# Designing a nanobody against a bacterial SnoaL-like polyketide cyclase

Target sequence: MTTVRELIGKFETMINTADEALAAELIAEDAIFYAPTQPEPLKGSKGYLAIVYMMRSAFSDVQWHLEDCVAEQDKIAVCWTCTGTHDGNFMGHPATNKSFKVRCMNFYELRNGKFISDIGCPDILGILIQTGMIQP

Starting nanobody, numbered sequentially: QVQLVESGGGLVQSGDSLRLSCTASGRSIRAFIMGWYRQAPGKRRELVADIGFSDDTNYADSVKGRFTISRDNTKDTVYLQMNSLKPEDTAVYYCNARNNWLLEDYWGKGTQVTVSS

Predicted structure:
């Protein structure tokens, strides 16, 4: 049993349930995150969960499933499959009630076993096209 | 999608305190920067205070040290505690919920605060 796999499994549970206690356990208080188009940093576990709540507000059933991960020292690269149904406003588009399945890539950094950063590259274009929010 | 309802306004005397509340319905306030704005007659609407996703706060210079913004995410409610009120604080106070990533910007209908000498 590896520490990396245990940490990513807990992280997957945390993002899929918006679990505040688990987020506080996993994420350093001084961690810094950024959401797309949001210039001010999001701090700590509350900041990270705000990103999860932003996704849930547009896609109430959103889920992330671990596809693969690679770890070296205090760095973890993860490939997620992200699914959801567009049932709320997203980027100025009202709900279409169509579903999506896309890949999300994340690069995490740890310090003393806690997450301190997340550089993500979600397939926003795939979400927009699959749900019909835009036409290719 | 989000409805905001303010309460707690009224007529008070200079030096008094009031607490404004704003309750959101429809979606969790955790996904928004929550704020209080005010508009006095003949003036532009101005930011009074906001509270970010991580509970970091900003205040207009004119209210620093007197007003405190806070939120209770479990009740989807944001508060503005207004102490040492001055006649210059007389205005309609509006609740705002904003998210630039979602491109969403919601406003309440406002609550009147009147501070007499």
């Amino acid at each position: 049993m590896t520490t990396v796999r245990e940490l990513i499994g807990k992280f997957e549970t945390m993002i899929n349930t918006a679990d505040e206690a688990l987020a506080a356990e996993l994420i350093a208080e001084d961690a810094i995150f950024y959401a797309p188009t949001q210039p001010e940093p999001l701090k700590g576990s509350k900041g990270y969960l705000a990103i999860v709540y932003m996704m849930r507000s547009a896609f109430s059933d959103v889920q992330w499933h671990l596809e693969d991960c690679v770890a070296e020292q205090d760095k973890i690269a993860v490939c997620w499959t992200c699914t959801g149904t567009h049932d709320g406003n997203f980027m100025g588009h009202p709900a279409t009630n169509k579903s999506f399945k896309v890949r999300c890539m994340n690069f995490y950094e740890l310090r003393n076993g806690k997450f301190i950063s997340d550089i993500g590259c979600p397939d926003i274009l795939g979400i927009l096209i699959q749900t019909g929010m835009i036409q290719p | 999608q989000v409805q905001l309802v303010e309460s707690g306004g009224g007529l008070v005397q200079s030096g008094d305190s009031l607490r404004l509340s704003c309750t959101a319905s429809g979606r969790s306030i955790r996904a928004f920067i929550m704020g209080w704005y005010r508009q006095a007659p003949g003036k532009r609407r101005e930011l009074v205070a906001d509270i970010g996703f991580s509970d970091d706060t900003n205040y207009a210079d004119s209210v620093k040290g007197r007003f405190t913004i806070s939120r209770d995410n479990t009740k989807d409610t944001v508060y503005l505690q207004m102490n040492s009120l001055k006649p210059e604080d007389t205005a309609v106070y509006y609740c705002n919920a904003r998210n630039n990533w979602l491109l969403e910007d919601y406003w309440g209908k406002g609550t009147q605060v009147t501070v007499s000498s």

All structures and outcomes here are computed predictions, not measurements, and real binding may differ.

## Round 1: W101->T + E104->Q

Problem: What follows from shrinking one CDR3 residue and neutralizing another?

Solution: Predicted affinity increases, and this becomes the working design. Position 101 gives up packing against target M54, M55 and F90 but gains hydrogen bonds to target P36, T37 and Q38. Q104 hydrogen-bonds to target S57 and N89, where glutamate only touched N89. These polar contacts may outweigh the lost packing.

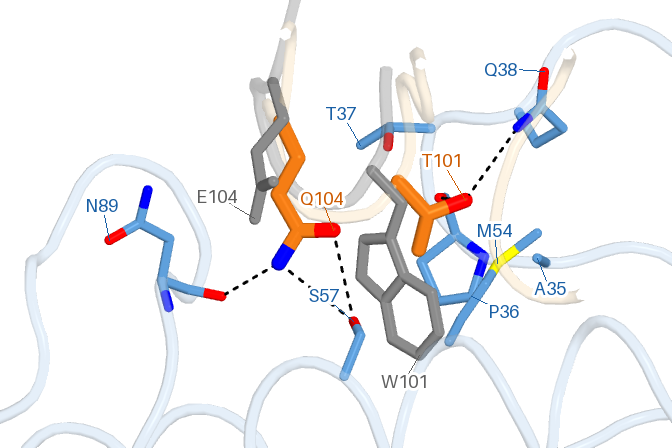
W101->T + E104->Q near target P36, Q38 and S57, with old side chains gray, new ones orange and target residues blue. The close-ups each come from a single predicted structure, whose polar contacts are dashed; some don't hold up in repeat predictions, and the text doesn't count them.

## Round 2: N100->K + Y106->W

Problem: How do lysine and tryptophan fare in CDR3?

Solution: They rank far worse and are dropped. K100 keeps the backbone hydrogen bond to target T37, but W106, lacking tyrosine's hydroxyl, loses the bond to target N89. Binder R27 also loses its salt bridge to target D87.

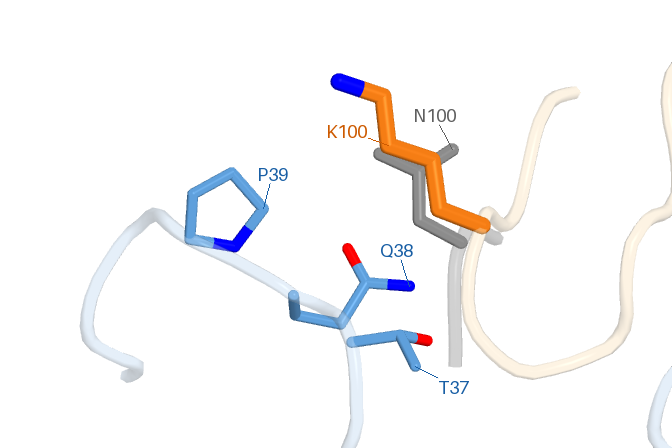
N100->K beside target T37, Q38 and P39.

## Round 3: S54->T + T101->F

Problem: What do an extra methyl in CDR2 and a ring in CDR3 bring?

Solution: The modelled interface improves, and both mutations are kept. T54 trades a hydrogen bond to the target's K43 backbone for packing against K46. F101 gives up threonine's side-chain hydrogen bonds and lies against target A35, P36 and M54. Added nonpolar contact at either site could explain the gain.

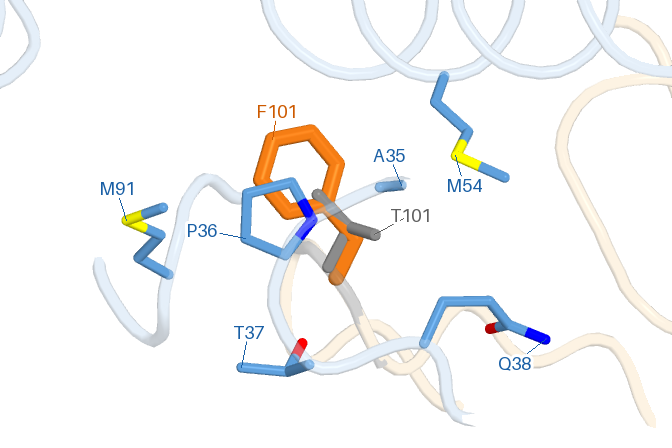
T101->F among target A35, P36 and M54.

## Round 4: F53->L + N99->V

Problem: Do aliphatic side chains suit these CDR2 and CDR3 positions?

Solution: Predicted affinity is much lower, so neither stays. L53 still touches target L42, A50 and M54, and V99 still meets target M54. Binder N100 loses its backbone bond to target T37, but the contacts hardly explain so large a drop.

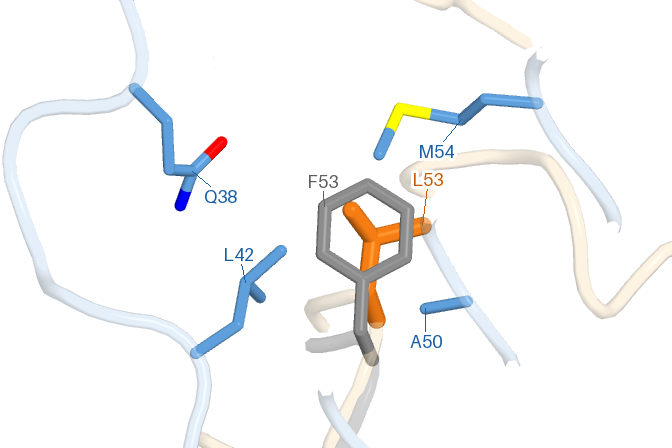
F53->L against target L42, A50 and M54.

## Round 5: S28->Y + Q104->S

Problem: What if a CDR1 side chain grows while one in CDR3 shortens?

Solution: The variant ranks worse and is set aside. Y28 reaches target R56 as well as Y53. However, S104 lacks glutamine's hydrogen bond to target S57, and binder Y106 loses its bond to target N89. Serine may be too short to bridge S57 and N89.

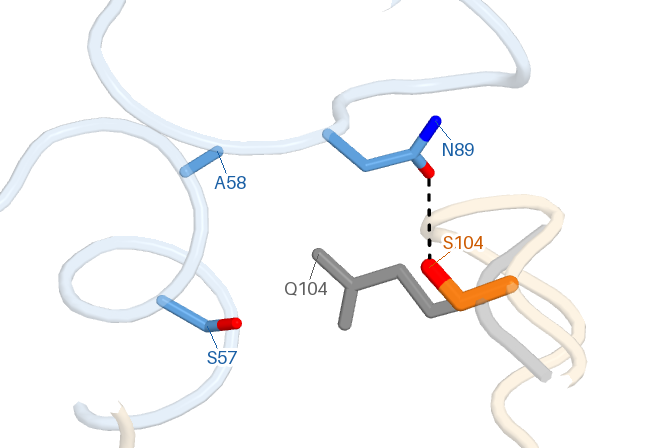
Q104->S near target S57 and N89.

## Round 6: R27->L + F101->A

Problem: What comes of removing a CDR1 charge and a CDR3 ring?

Solution: The pair is predicted to be severely damaging and is discarded. R27 had bonded to target S57 and D87, while F101 covered target A35, P36 and M54. The variant cannot be placed reliably, so its contacts are unknown.

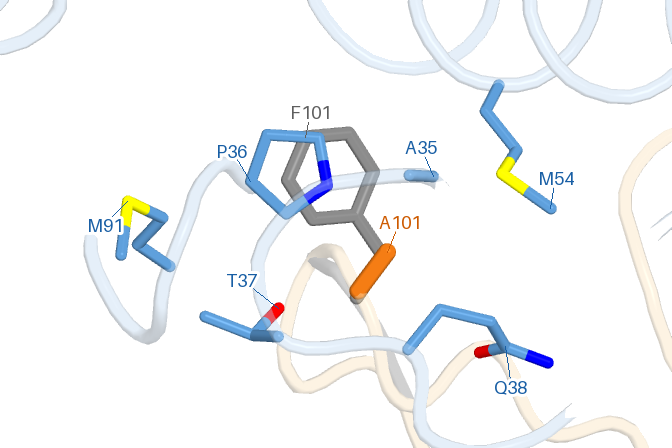
F101->A near target A35, P36 and M54.

## Round 7: R27->L + F101->L + Q104->Y

Problem: How does L27 fare alongside leucine and tyrosine in CDR3?

Solution: It ranks far worse, and the working design stands. The mutations replace R27's salt bridge to target D87, F101's ring and the Q104 amide that bonded target S57 and N89. With no dependable pose, their effects cannot be separated.

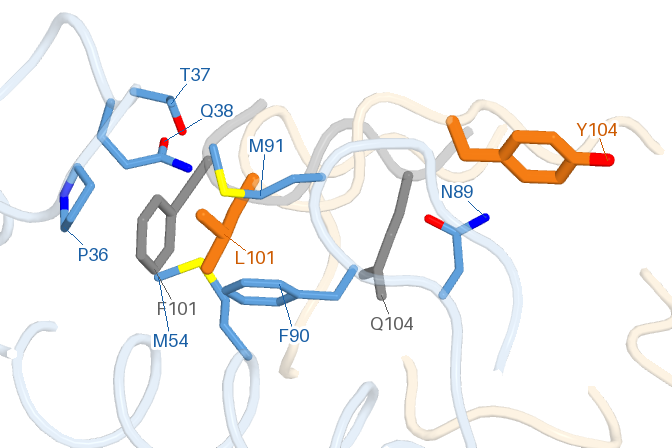
F101->L + Q104->Y near target P36, M54 and N89.

## Round 8: R27->V + L103->Q

Problem: What happens with valine in CDR1 and glutamine in CDR3?

Solution: Predicted affinity decreases, and both are rejected. Q103 still rests on target M91 and adds G92, whereas V27 makes no lasting contact. Losing arginine's bonds to target S57 and D87 seems the likelier cause.

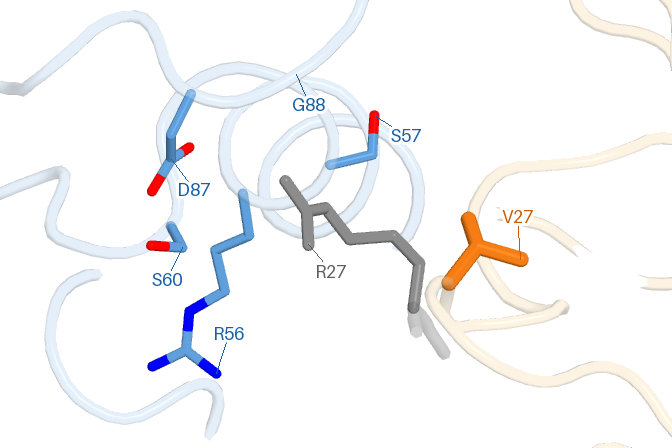
R27->V near target S57 and D87.

## Round 9: S28->A + T54->V

Problem: What is the effect of removing a hydroxyl from both CDR1 and CDR2?

Solution: The modelled interface deteriorates sharply, so S28 and T54 remain. A28 touches target Y53 and V54 touches target K46, just as their predecessors did. The contacts leave this result unexplained.

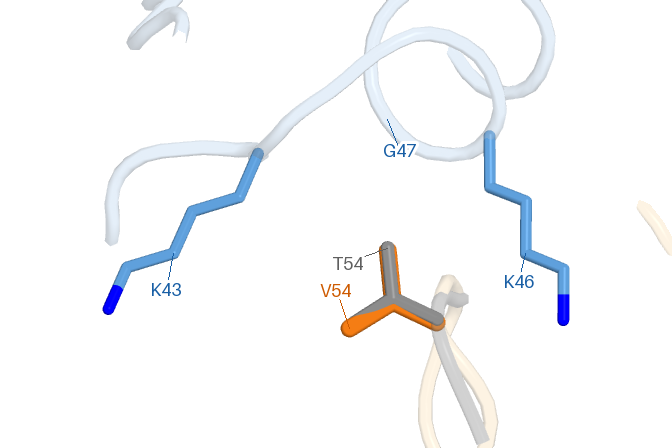
T54->V beside target K43, K46 and G47.

## Round 10: F32->G + F101->S + Y106->I

Problem: How does the design respond when smaller residues replace three aromatics?

Solution: It ranks much worse and is not kept. F32 in CDR1 only grazed target S57, but F101 supplied packing and Y106 bonded target N89. No trustworthy pose emerges; besides the loss of those side chains, glycine might loosen CDR1.

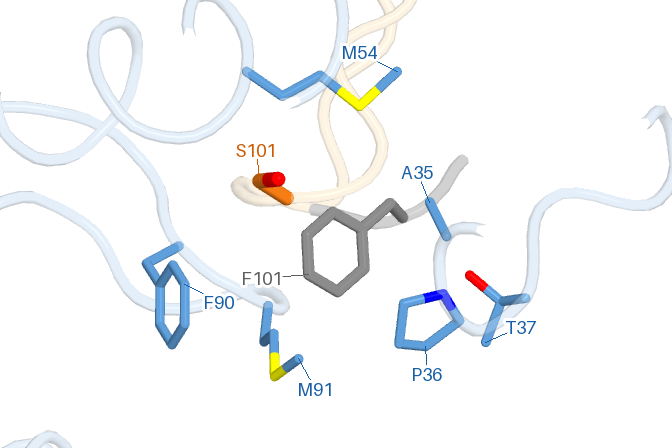
F101->S laid onto the earlier design's pose, near target P36 and M54.

## Round 11: A31->S + D56->N + N99->T

Problem: What does one modest mutation in each CDR do?

Solution: Predicted affinity decreases steeply, and all three are dropped. N56 removes a negative charge near target E40, which should ease repulsion, while the others alter residues lying against target Y53 and M54. The variant's placement is too uncertain to reveal a cause.

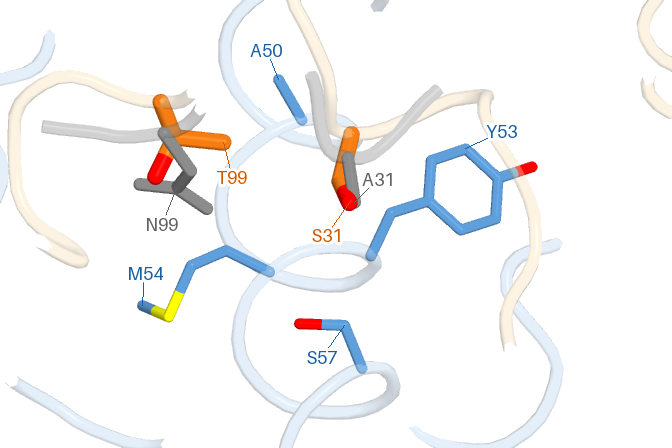
A31->S + N99->T near target Y53 and M54.

## Round 12: R27->L + S28->V + N100->Q

Problem: How does a more hydrophobic CDR1 combine with a longer CDR3 amide?

Solution: The combination ranks far worse and is abandoned. S28 had touched target Y53 and N100 had bonded target T37, but no reliable pose shows what follows. Losing R27's bonds plausibly contributes again.

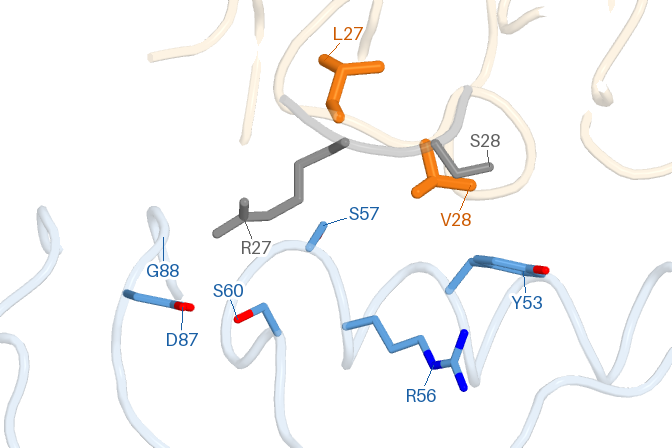
R27->L + S28->V laid onto the earlier design's pose, near target Y53, S57 and D87.

## Round 13: R27->N + N100->S + F101->Y

Problem: Do neutral polar groups suit these CDR1 and CDR3 sites?

Solution: Predicted affinity is lower, leaving the working design unchanged. S100 and Y101 keep their backbone bonds to target T37, though Y101 misses target A35. N27 touches target S57 without arginine's hydrogen bonds or salt bridge, suggesting that polarity cannot replace reach and charge.

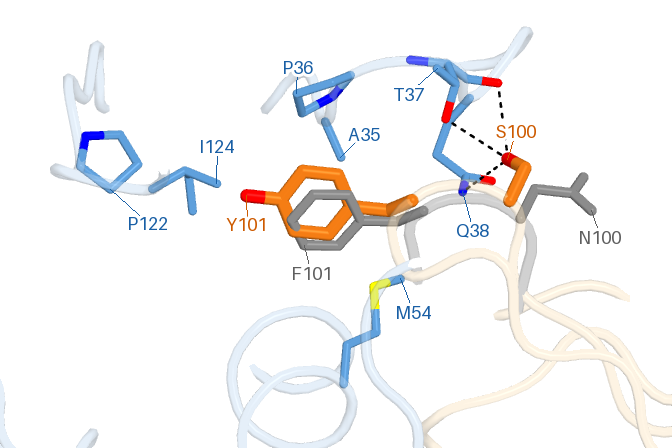
F101->Y + N100->S near target P36, T37 and M54.

## Round 14: A31->W + N99->F + F101->L

Problem: What if positions 31 and 99 gain rings while 101 loses one?

Solution: This is predicted to be highly damaging and is not adopted. A31 and N99 already sat against target Y53 and M54, so large rings may crowd that helix. Without a credible pose, this remains a guess.

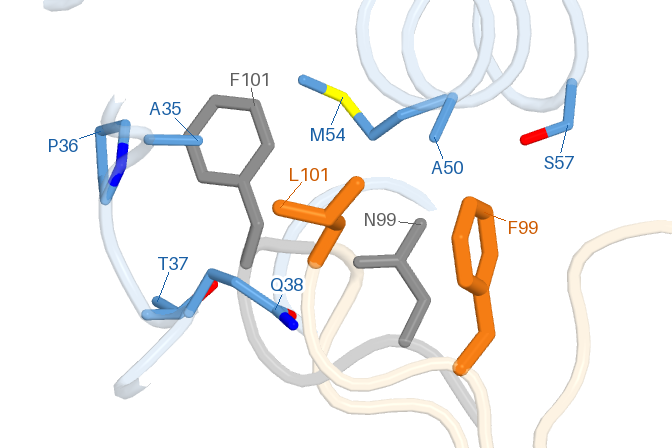
F101->L + N99->F near target P36, M54 and S57.

## Round 15: R30->S + L102->S

Problem: How does serine fare at these CDR1 and CDR3 positions?

Solution: The modelled interface deteriorates, and neither serine is retained. S30 still touches target Y53 but loses the salt bridge to E20. Position 102 moves from target M54, F90 and M91 to N89 and G92. New hydrogen bonds from binder N99 and N100 apparently fail to compensate.

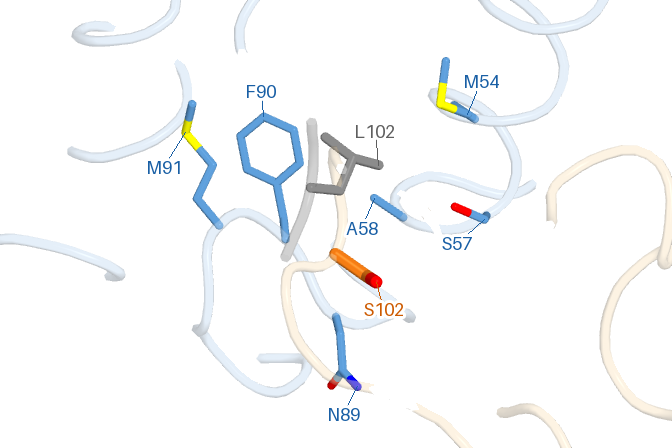
L102->S near target M54, N89 and F90.

## Round 16: N100->Y + F101->T + L102->N

Problem: What results from changing three consecutive CDR3 residues?

Solution: The set is predicted to be advantageous and joins the working design. Y100 keeps the backbone bond to target T37 and adds packing along T37, Q38 and P39. T101 inherits L102's contacts with target M54, F90 and M91. N102 takes over Q104's hydrogen bonds to target S57 and N89 and pairs with the target's G92 backbone. Binder N99 also gains a bond to target S57. The loop seems to redistribute its roles, so no single mutation earns the credit.

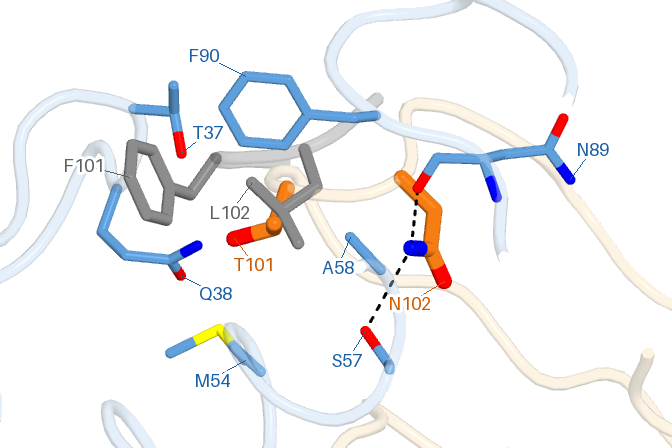
L102->N + F101->T among target M54, S57, N89 and F90.

## The design with S54->T + N100->Y + W101->T + L102->N + E104->Q

The best design overall ranks far better than the start and has a confidently predicted interface.

Final sequence: QVQLVESGGGLVQSGDSLRLSCTASGRSIRAFIMGWYRQAPGKRRELVADIGFTDDTNYADSVKGRFTISRDNTKDTVYLQMNSLKPEDTAVYYCNARNYTNLQDYWGKGTQVTVSS

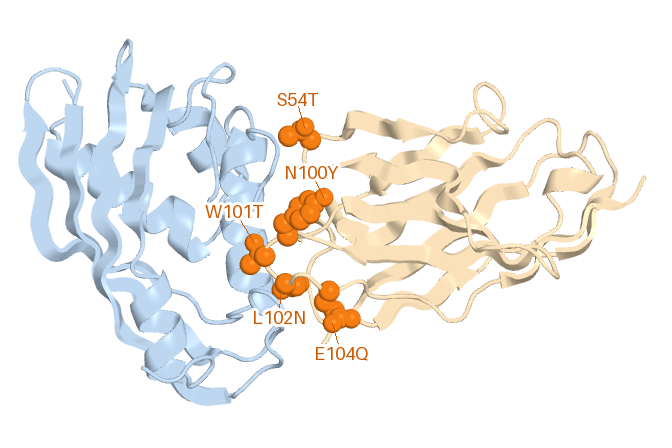
The whole final complex, with the target pale blue, the binder pale orange and side chains that differ from the start as orange spheres.

## What this target wants from a binder

The predictions favor complementary charges: binder R27 with target D87, R30 with target E20, and D55 with target K46. Nonpolar contact comes from a small A31 on target Y53, aromatic F53 on target L42, A50 and M54, and T54 on target K46.

In CDR3 they favor an aromatic Y100 along target T37 to P39, combined with a compact T101 on target M54 and F90. Polar N99, N102 and Y106 supply hydrogen bonds around target S57 and N89. The preferred side chain at 101 appears to depend on its neighbors.

They disfavor replacing R27, adding bulk at 31 and 99, or removing the hydroxyls at 28, 54 and 106. Each of those mutations came with others, so these position-specific lessons remain inferences.